Designing a minibinder against exodeoxyribonuclease 7 small subunit

The target is the exodeoxyribonuclease 7 small subunit from Lentisphaerota.

Target sequence: MPIDPEYLKSLEQCRFEECLNKLDAIVREMESGNVPLEDMIHKFEEGSAIASICHKKLNSLKQKIEMLQPGREAAAGPVEPGSN

Starting binder: EKEKEEILKELAAEFRKLISIAREKFQKVLDTLEEADEDDEEDSEEKLAKKIEEIEKEFPSAIEKIHEKAFRILR

The two are predicted to dock like this:
């Protein structure tokens, strides 16, 4: 089953800890051995997407903290924040 | 088929390791925030940003390694 864009959008709204919990649940299912091979591939794909979302959340949090220090050189412009 | 299952189990272990590292380091970030009632002056935000950056670096490297292993199965 392909990853639903709506599901990915909902994950972006979750807290970082909740995203890690969802990834942990997926990994537990993969480790259990009760999942058919085809479903394990789906779980892996979902896990990869969640991990990428977790990475984006950390980067966003880092940028928010850096914005509290206006003398920083950290640029926020080239990432897809909707600016040209 | 048996090789695919073994590789998928290795991928799960890599995810498990990533989760464990991220949780441990993120908990230290949260602990730093809770201890900042004294306001460690200007260093609190810089320390926090550095801790978050350390976690953030773990994700791209781990994801790339995981995808490389998976590519041999899924192609």
């Amino acid at each position: 089953m392909p990853i639903d864009p709506e599901y990915l959008k909902s994950l972006e709204q979750c807290r970082f800890e909740e995203c890690l919990n969802k990834l942990d649940a997926i990994v537990r299912e993969m480790e259990s051995g009760n999942v058919p091979l085809e479903d394990m591939i789906h779980k892996f794909e979902e896990g990869s997407a969640i991990a990428s979302i977790c990475h984006k959340k950390l980067n966003s949090l880092k940028q928010k903290i850096e914005m509290l220090q206006p003398g920083r050189e950290a640029a926020a412009g080239p990432v897809e924040p909707g600016s040209n | 088929e048996k090789e695919k299952e073994e590789i998928l189990k290795e991928l799960a272990a890599e995810f498990r390791k990533l989760i464990s590292i991220a949780r441990e380091k993120f908990q230290k970030v949260l602990d730093t925030l809770e201890e900042a009632d004294e306001d460690d002056e200007e260093d609190s935000e810089e320390k926090l940003a550095k801790k978050i950056e350390e976690i953030e670096k773990e994700f791209p490297s781990a994801i790339e390694k995981i995808h490389e292993k998976a590519f041999r199965i899924l192609r």

All structures and effects described here are computed predictions, plausible but unverified by measurement.

1. The first mutant is Phe15→Leu + Ile66→Val. Binder Phe15, in helix 1, lies against target Leu23, Val27, Phe44, Gly47 and Ser48, while binder Ile66, in helix 2, also meets target Phe44. Computed binding goes down, and the starting design remains the incumbent, the best so far. The mutant cannot be placed reliably on the target, so its contacts are unknown. Shrinking both side chains may leave the surface around target Phe44 poorly covered.

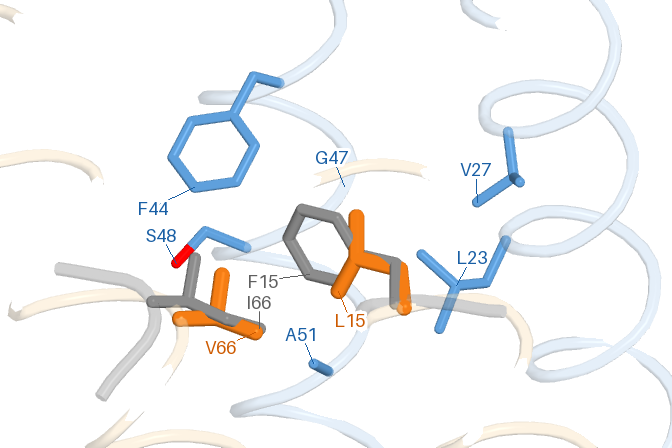
Phe15→Leu + Ile66→Val near target Leu23, Val27 and Phe44, with old side chains gray, new ones orange and target residues blue. In every panel, a dashed line is a polar contact in that particular model; a bond that most other predictions lack is treated as absent in the text.

2. Phe59→Met + Ile66→Leu alters helix 2, where Phe59 contacts target Phe16, Ala51, Cys54, His55 and Leu58, and Ile66 contacts target Phe44. The pair is predicted to be tolerated, and the incumbent stays. Met59 keeps target Cys54, His55 and Leu58 but loses Phe16 and Ala51, while Leu66 still meets target Phe44. Both replacements are hydrophobic and probably preserve enough of the packing.

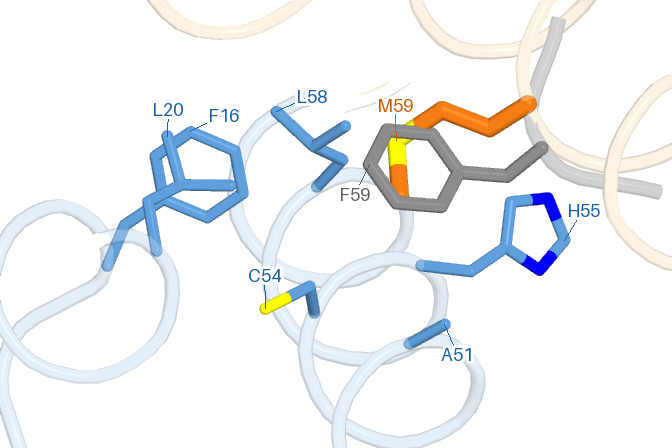
Phe59→Met with target Phe16, Ala51, Cys54, His55 and Leu58.

3. In Leu30→Gln + His67→Leu, the original helix 1 leucine only grazes target Glu17, and the helix 2 histidine hydrogen-bonds to target Ser48. Predicted affinity falls, and both edits are dropped. No dependable bound arrangement emerges. Leucine cannot supply the hydrogen bond, and a polar residue at position 30 might disturb the binder's own packing, but these effects cannot be separated.

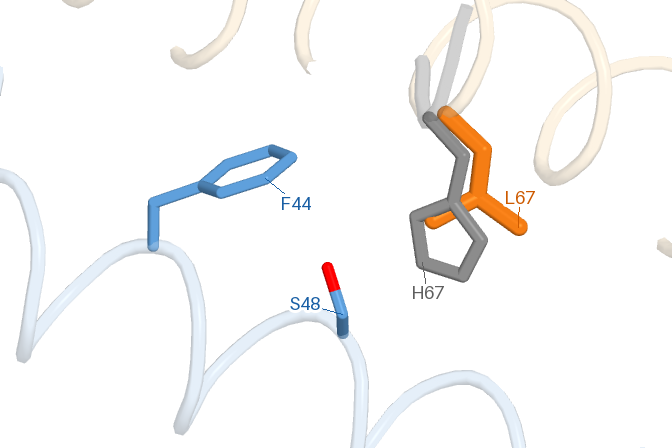
His67→Leu beside target Phe44 and Ser48.

4. Glu5→Met + Ile63→Leu involves both helices. Glu5 brushes target Leu37, and Ile63 rests on target Ala51. Computed binding goes up, making this mutant the incumbent. Met5 settles against target Leu37 and Met40, and Leu63 retains target Ala51. Binder Leu8 shifts from target Leu37 to Ile41 and Phe44, and binder Glu56 gains contact with target Lys62. Methionine plausibly suits its nonpolar patch better than a charged glutamate, although either edit could be responsible.

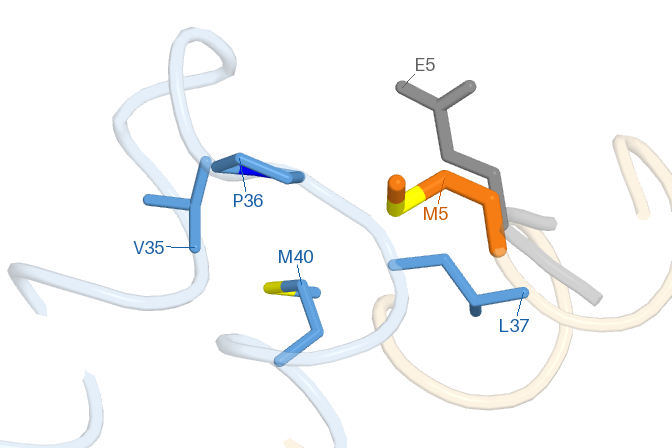
Glu5→Met with target Val35, Pro36, Leu37 and Met40.

5. Ile52→Gly + Ile55→Gln replaces two helix 2 residues, the first touching target Leu61 and Lys62, the second target Leu58. The combination is predicted to be damaging and is discarded. Neither new residue holds a lasting target contact, and binder Leu63 loses target Ala51, though binder Arg23 gains target Leu20. Lost hydrophobic packing is the likely cause, and glycine may also loosen the helix.

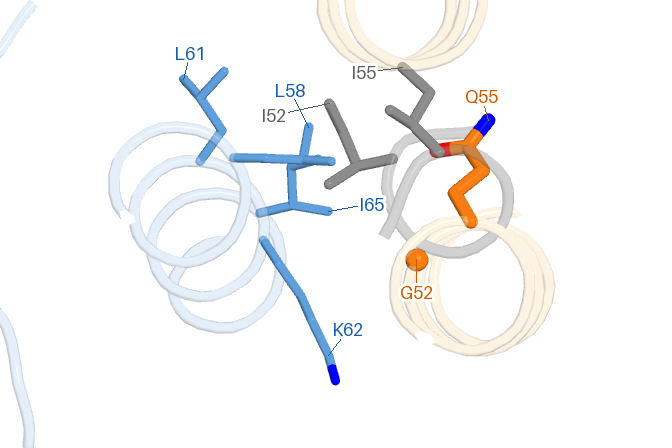
Ile52→Gly + Ile55→Gln with target Leu58, Leu61, Lys62 and Ile65.

6. Ile55→Thr is a single edit at one of those sites, where isoleucine leans on target Leu58. Predicted affinity falls, so the incumbent keeps isoleucine. Thr55 still reaches target Leu58, and the contacts alone do not explain the result. A smaller side chain bearing a hydroxyl is probably a poorer partner for leucine, even when the two touch.

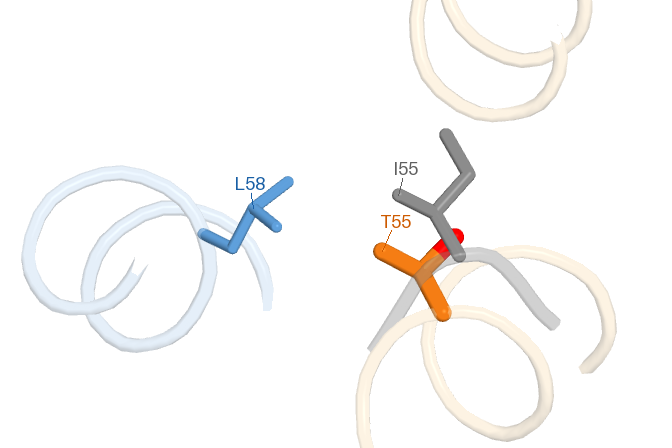
Ile55→Thr beside target Leu58.

7. Glu46→Gln neutralizes a helix 2 residue that skims target Gln69 and Arg72. Computed binding is essentially unchanged, and the edit is not kept. Gln46 has no persistent target contact, which suggests that the glutamate's charge contributes little despite the nearby arginine.

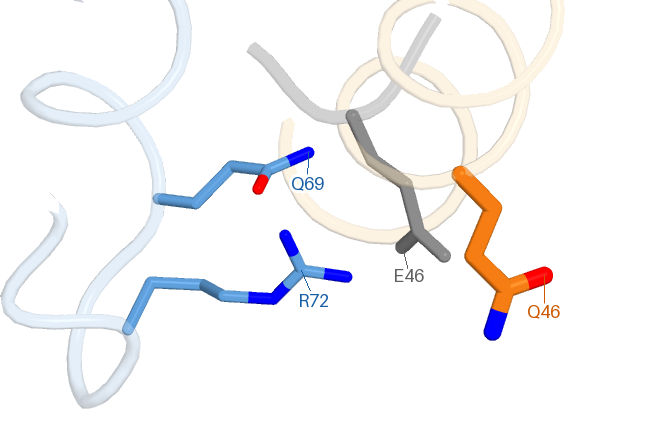
Glu46→Gln near target Gln69 and Arg72.

8. Pro60→Gly replaces a proline within helix 2 that sits against target His55. The edit is predicted to be advantageous and joins the incumbent. Gly60 itself hardly reaches the histidine, but binder Glu56 gains a backbone hydrogen bond to it, along with packing against target His55 and Leu58. Removing the proline ring may free the preceding helical turn to approach the target, so an edit can act through its neighbours.

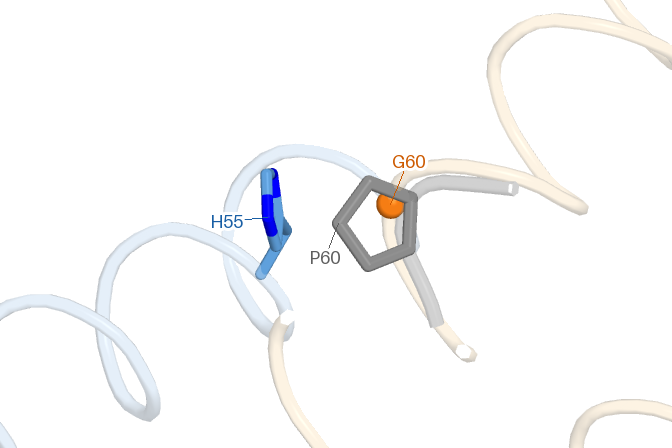
Pro60→Gly beside target His55.

9. Glu46→Arg + Glu53→Gln replaces two acids in helix 2. Glu46 lightly touches target Gln69, and Glu53 lies along target Lys62. Predicted affinity holds about level, leaving the incumbent in place. Arg46 sits near the like charge of target Arg72, and Gln53 maintains the lysine contact. Neither position appears to need a negative charge.

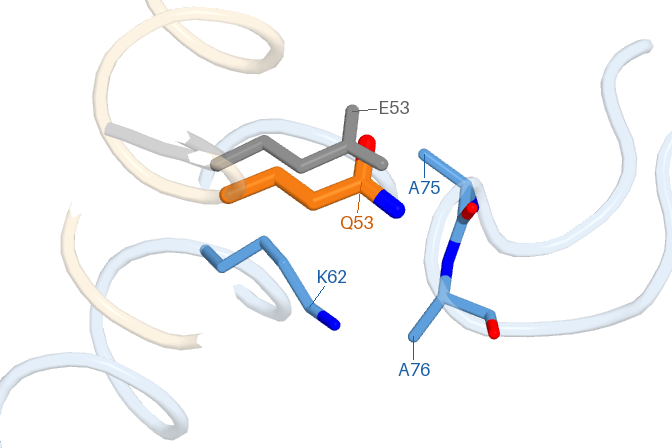
Glu53→Gln with target Lys62, Ala75 and Ala76.

10. Next comes Phe15→Leu + Glu42→Arg. Phe15 spans target Leu23, Val27, Phe44, Gly47 and Ser48, whereas Glu42 in helix 2 has no stable target partner. The pair is predicted to be tolerated but is not adopted. Leu15 retains only target Val27 and Phe44, and Arg42 stays out of the interface. The first mutant's loss may therefore reflect Val66, the two smaller side chains together, or a less forgiving starting design.

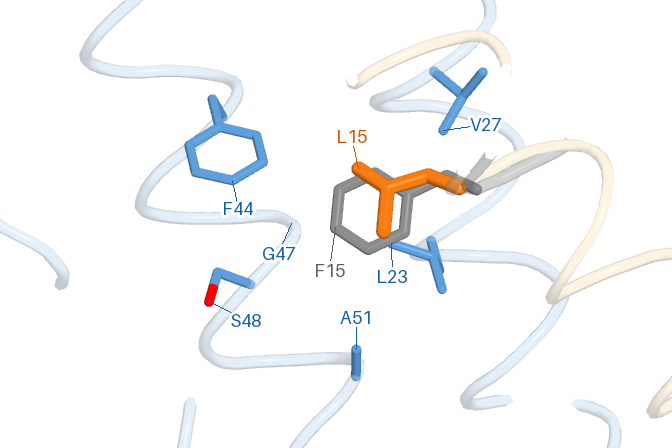
Phe15→Leu with target Leu23, Val27, Phe44, Gly47 and Ser48.

11. Glu34→Ala shortens a helix 1 residue that makes no regular contact with the target. Computed binding scarcely moves, and the incumbent stands. Alanine makes no such contact either, which probably explains the indifference.

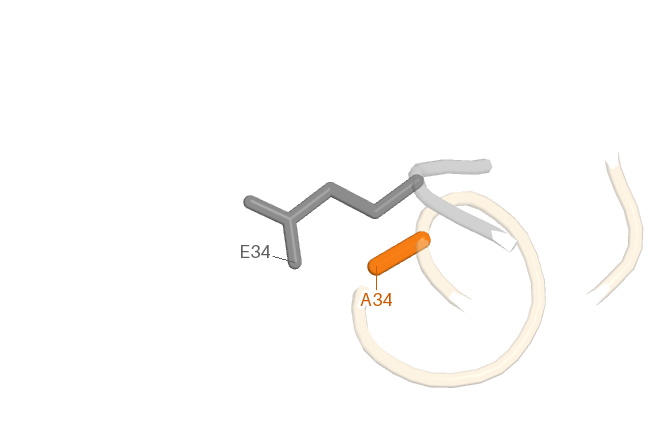
Glu34→Ala, with no target residue near enough to draw.

12. Glu45→Met + Ile55→Leu changes helix 2, where Glu45 grazes target Ile65, Leu68 and Gln69, and Ile55 meets target Leu58. Predicted affinity rises, and both edits are carried forward. Met45 now rests against target Leu68, while Leu55 keeps target Leu58. Methionine may cover a nonpolar surface that glutamate serves poorly, and leucine, unlike threonine or glutamine, keeps position 55 hydrophobic. Neither edit is tested alone, so the credit cannot be divided.

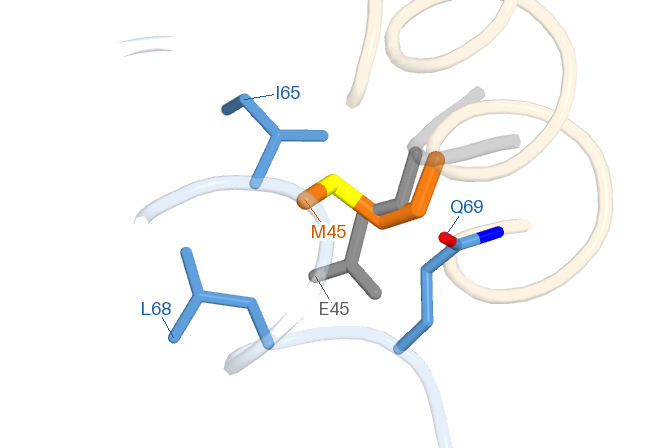
Glu45→Met with target Ile65, Leu68 and Gln69.

13. Glu1→Lys reverses the side-chain charge in the binder's N-terminal loop, where glutamate just reaches target Leu37. There is no appreciable change in computed binding, and the incumbent is retained. Lysine makes the same marginal contact, suggesting that neither charge is preferred here.

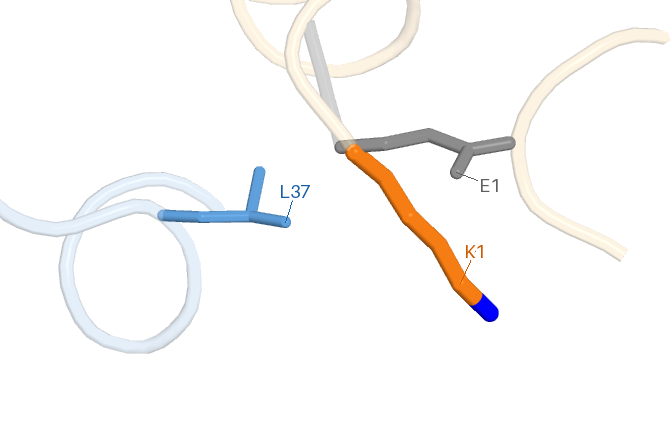
Glu1→Lys near target Leu37.

14. Glu1→Ser replaces the same glutamate at the edge of target Leu37. Computed binding goes up, and this mutant becomes the incumbent. Ser1 still only brushes that leucine, while farther along binder Ile19 gains contact with target Val27. The local contacts offer no clear explanation. A small, uncharged residue may suit this nonpolar edge better than either glutamate or lysine, or serine may help cap helix 1.

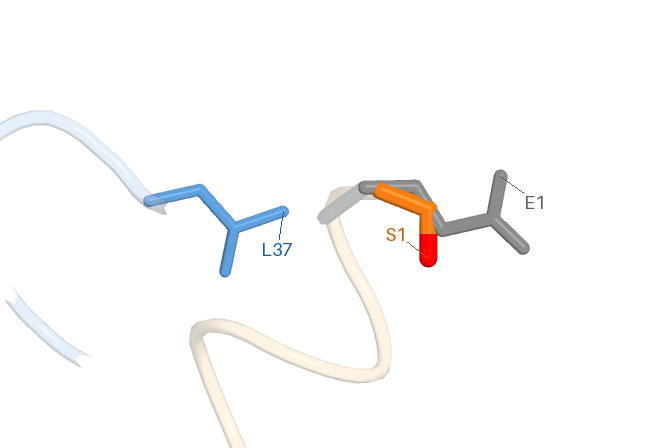
Glu1→Ser near target Leu37.

15. Lys9→Gln removes a charge from a helix 1 position in glancing contact with target Met40. Predicted affinity stays about the same, so the edit is left behind. Gln9 touches the methionine just as lightly, and binder Ile52 gains target Ile65. Position 9 seems too peripheral for this exchange to matter.

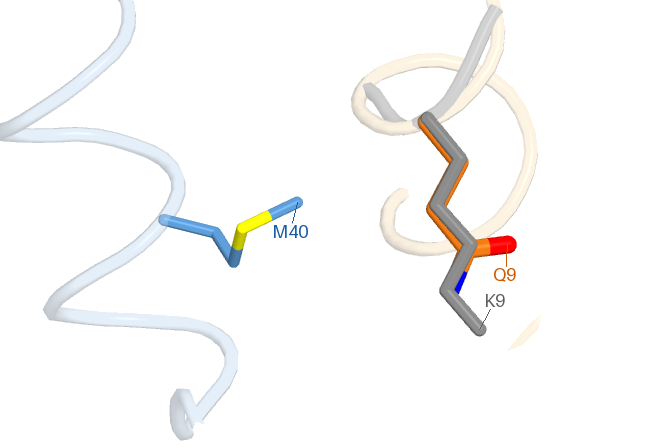
Lys9→Gln near target Met40.

16. Glu46→Gln is made in the present incumbent, where the glutamate skims target Gln69. It is predicted to be tolerated, without displacing the incumbent. Gln46 keeps the faint contact, binder Ile52 gains target Ile65, and binder Glu56 loses its packing against target Lys62. These shifts may offset each other, and position 46 again looks insensitive to charge.

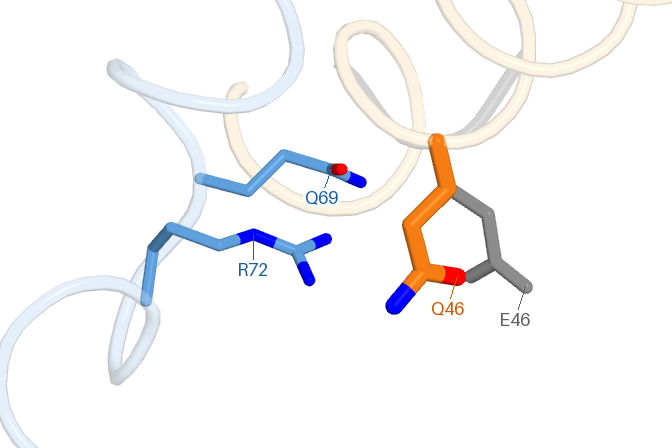
Glu46→Gln with target Gln69 and Arg72.

The best design overall is mutant 14, which carries Glu1→Ser + Glu5→Met + Glu45→Met + Ile55→Leu + Pro60→Gly + Ile63→Leu. Its computed binding is far better than that of the starting design, and its interface is predicted with confidence.

Final binder: SKEKMEILKELAAEFRKLISIAREKFQKVLDTLEEADEDDEEDSMEKLAKKIEELEKEFGSALEKIHEKAFRILR

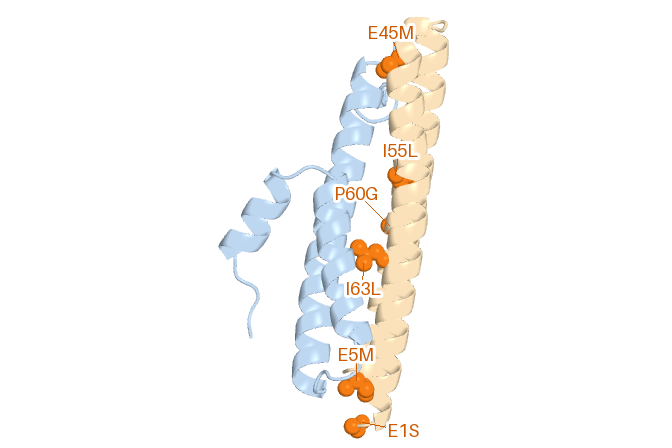
The final complex, with the target pale blue, the binder pale orange and side chains that differ from the start as orange spheres.

The predictions favor a long hydrophobic face built from both binder helices. In helix 1, Met5 and Leu8 cover the target patch of Leu37, Met40 and Ile41, while Phe15 and Ile19 meet target Leu23 and Val27, and Phe26 reaches target Phe16. Binder Leu8, Leu11, Phe15, Ile66 and Ala70 surround target Phe44. In helix 2, Met45, Leu48, Ile52, Leu55, Phe59 and Leu63 follow the target from Leu68 back to Ala51. Binder positions 15 and 59 can accept sizeable nonaromatic hydrophobes, and methionines at 5 and 45 each belong to a favored pair of edits.

Polar contacts complete the modelled interface. Binder Arg16, Arg23 and Glu56 form salt bridges with target Glu31, Asp24 and Lys62 respectively, and binder Glu56 and His67 hydrogen-bond to target His55 and Ser48. In the binder, the predictions prefer glycine to proline at 60 and serine to either charged residue tried at 1, while charge changes at 9, 34, 42, 46 and 53 offer little. They argue against a polar residue at 55 and, less certainly because the edits come in pairs, against glycine at 52, valine at 66, glutamine at 30 and leucine at 67.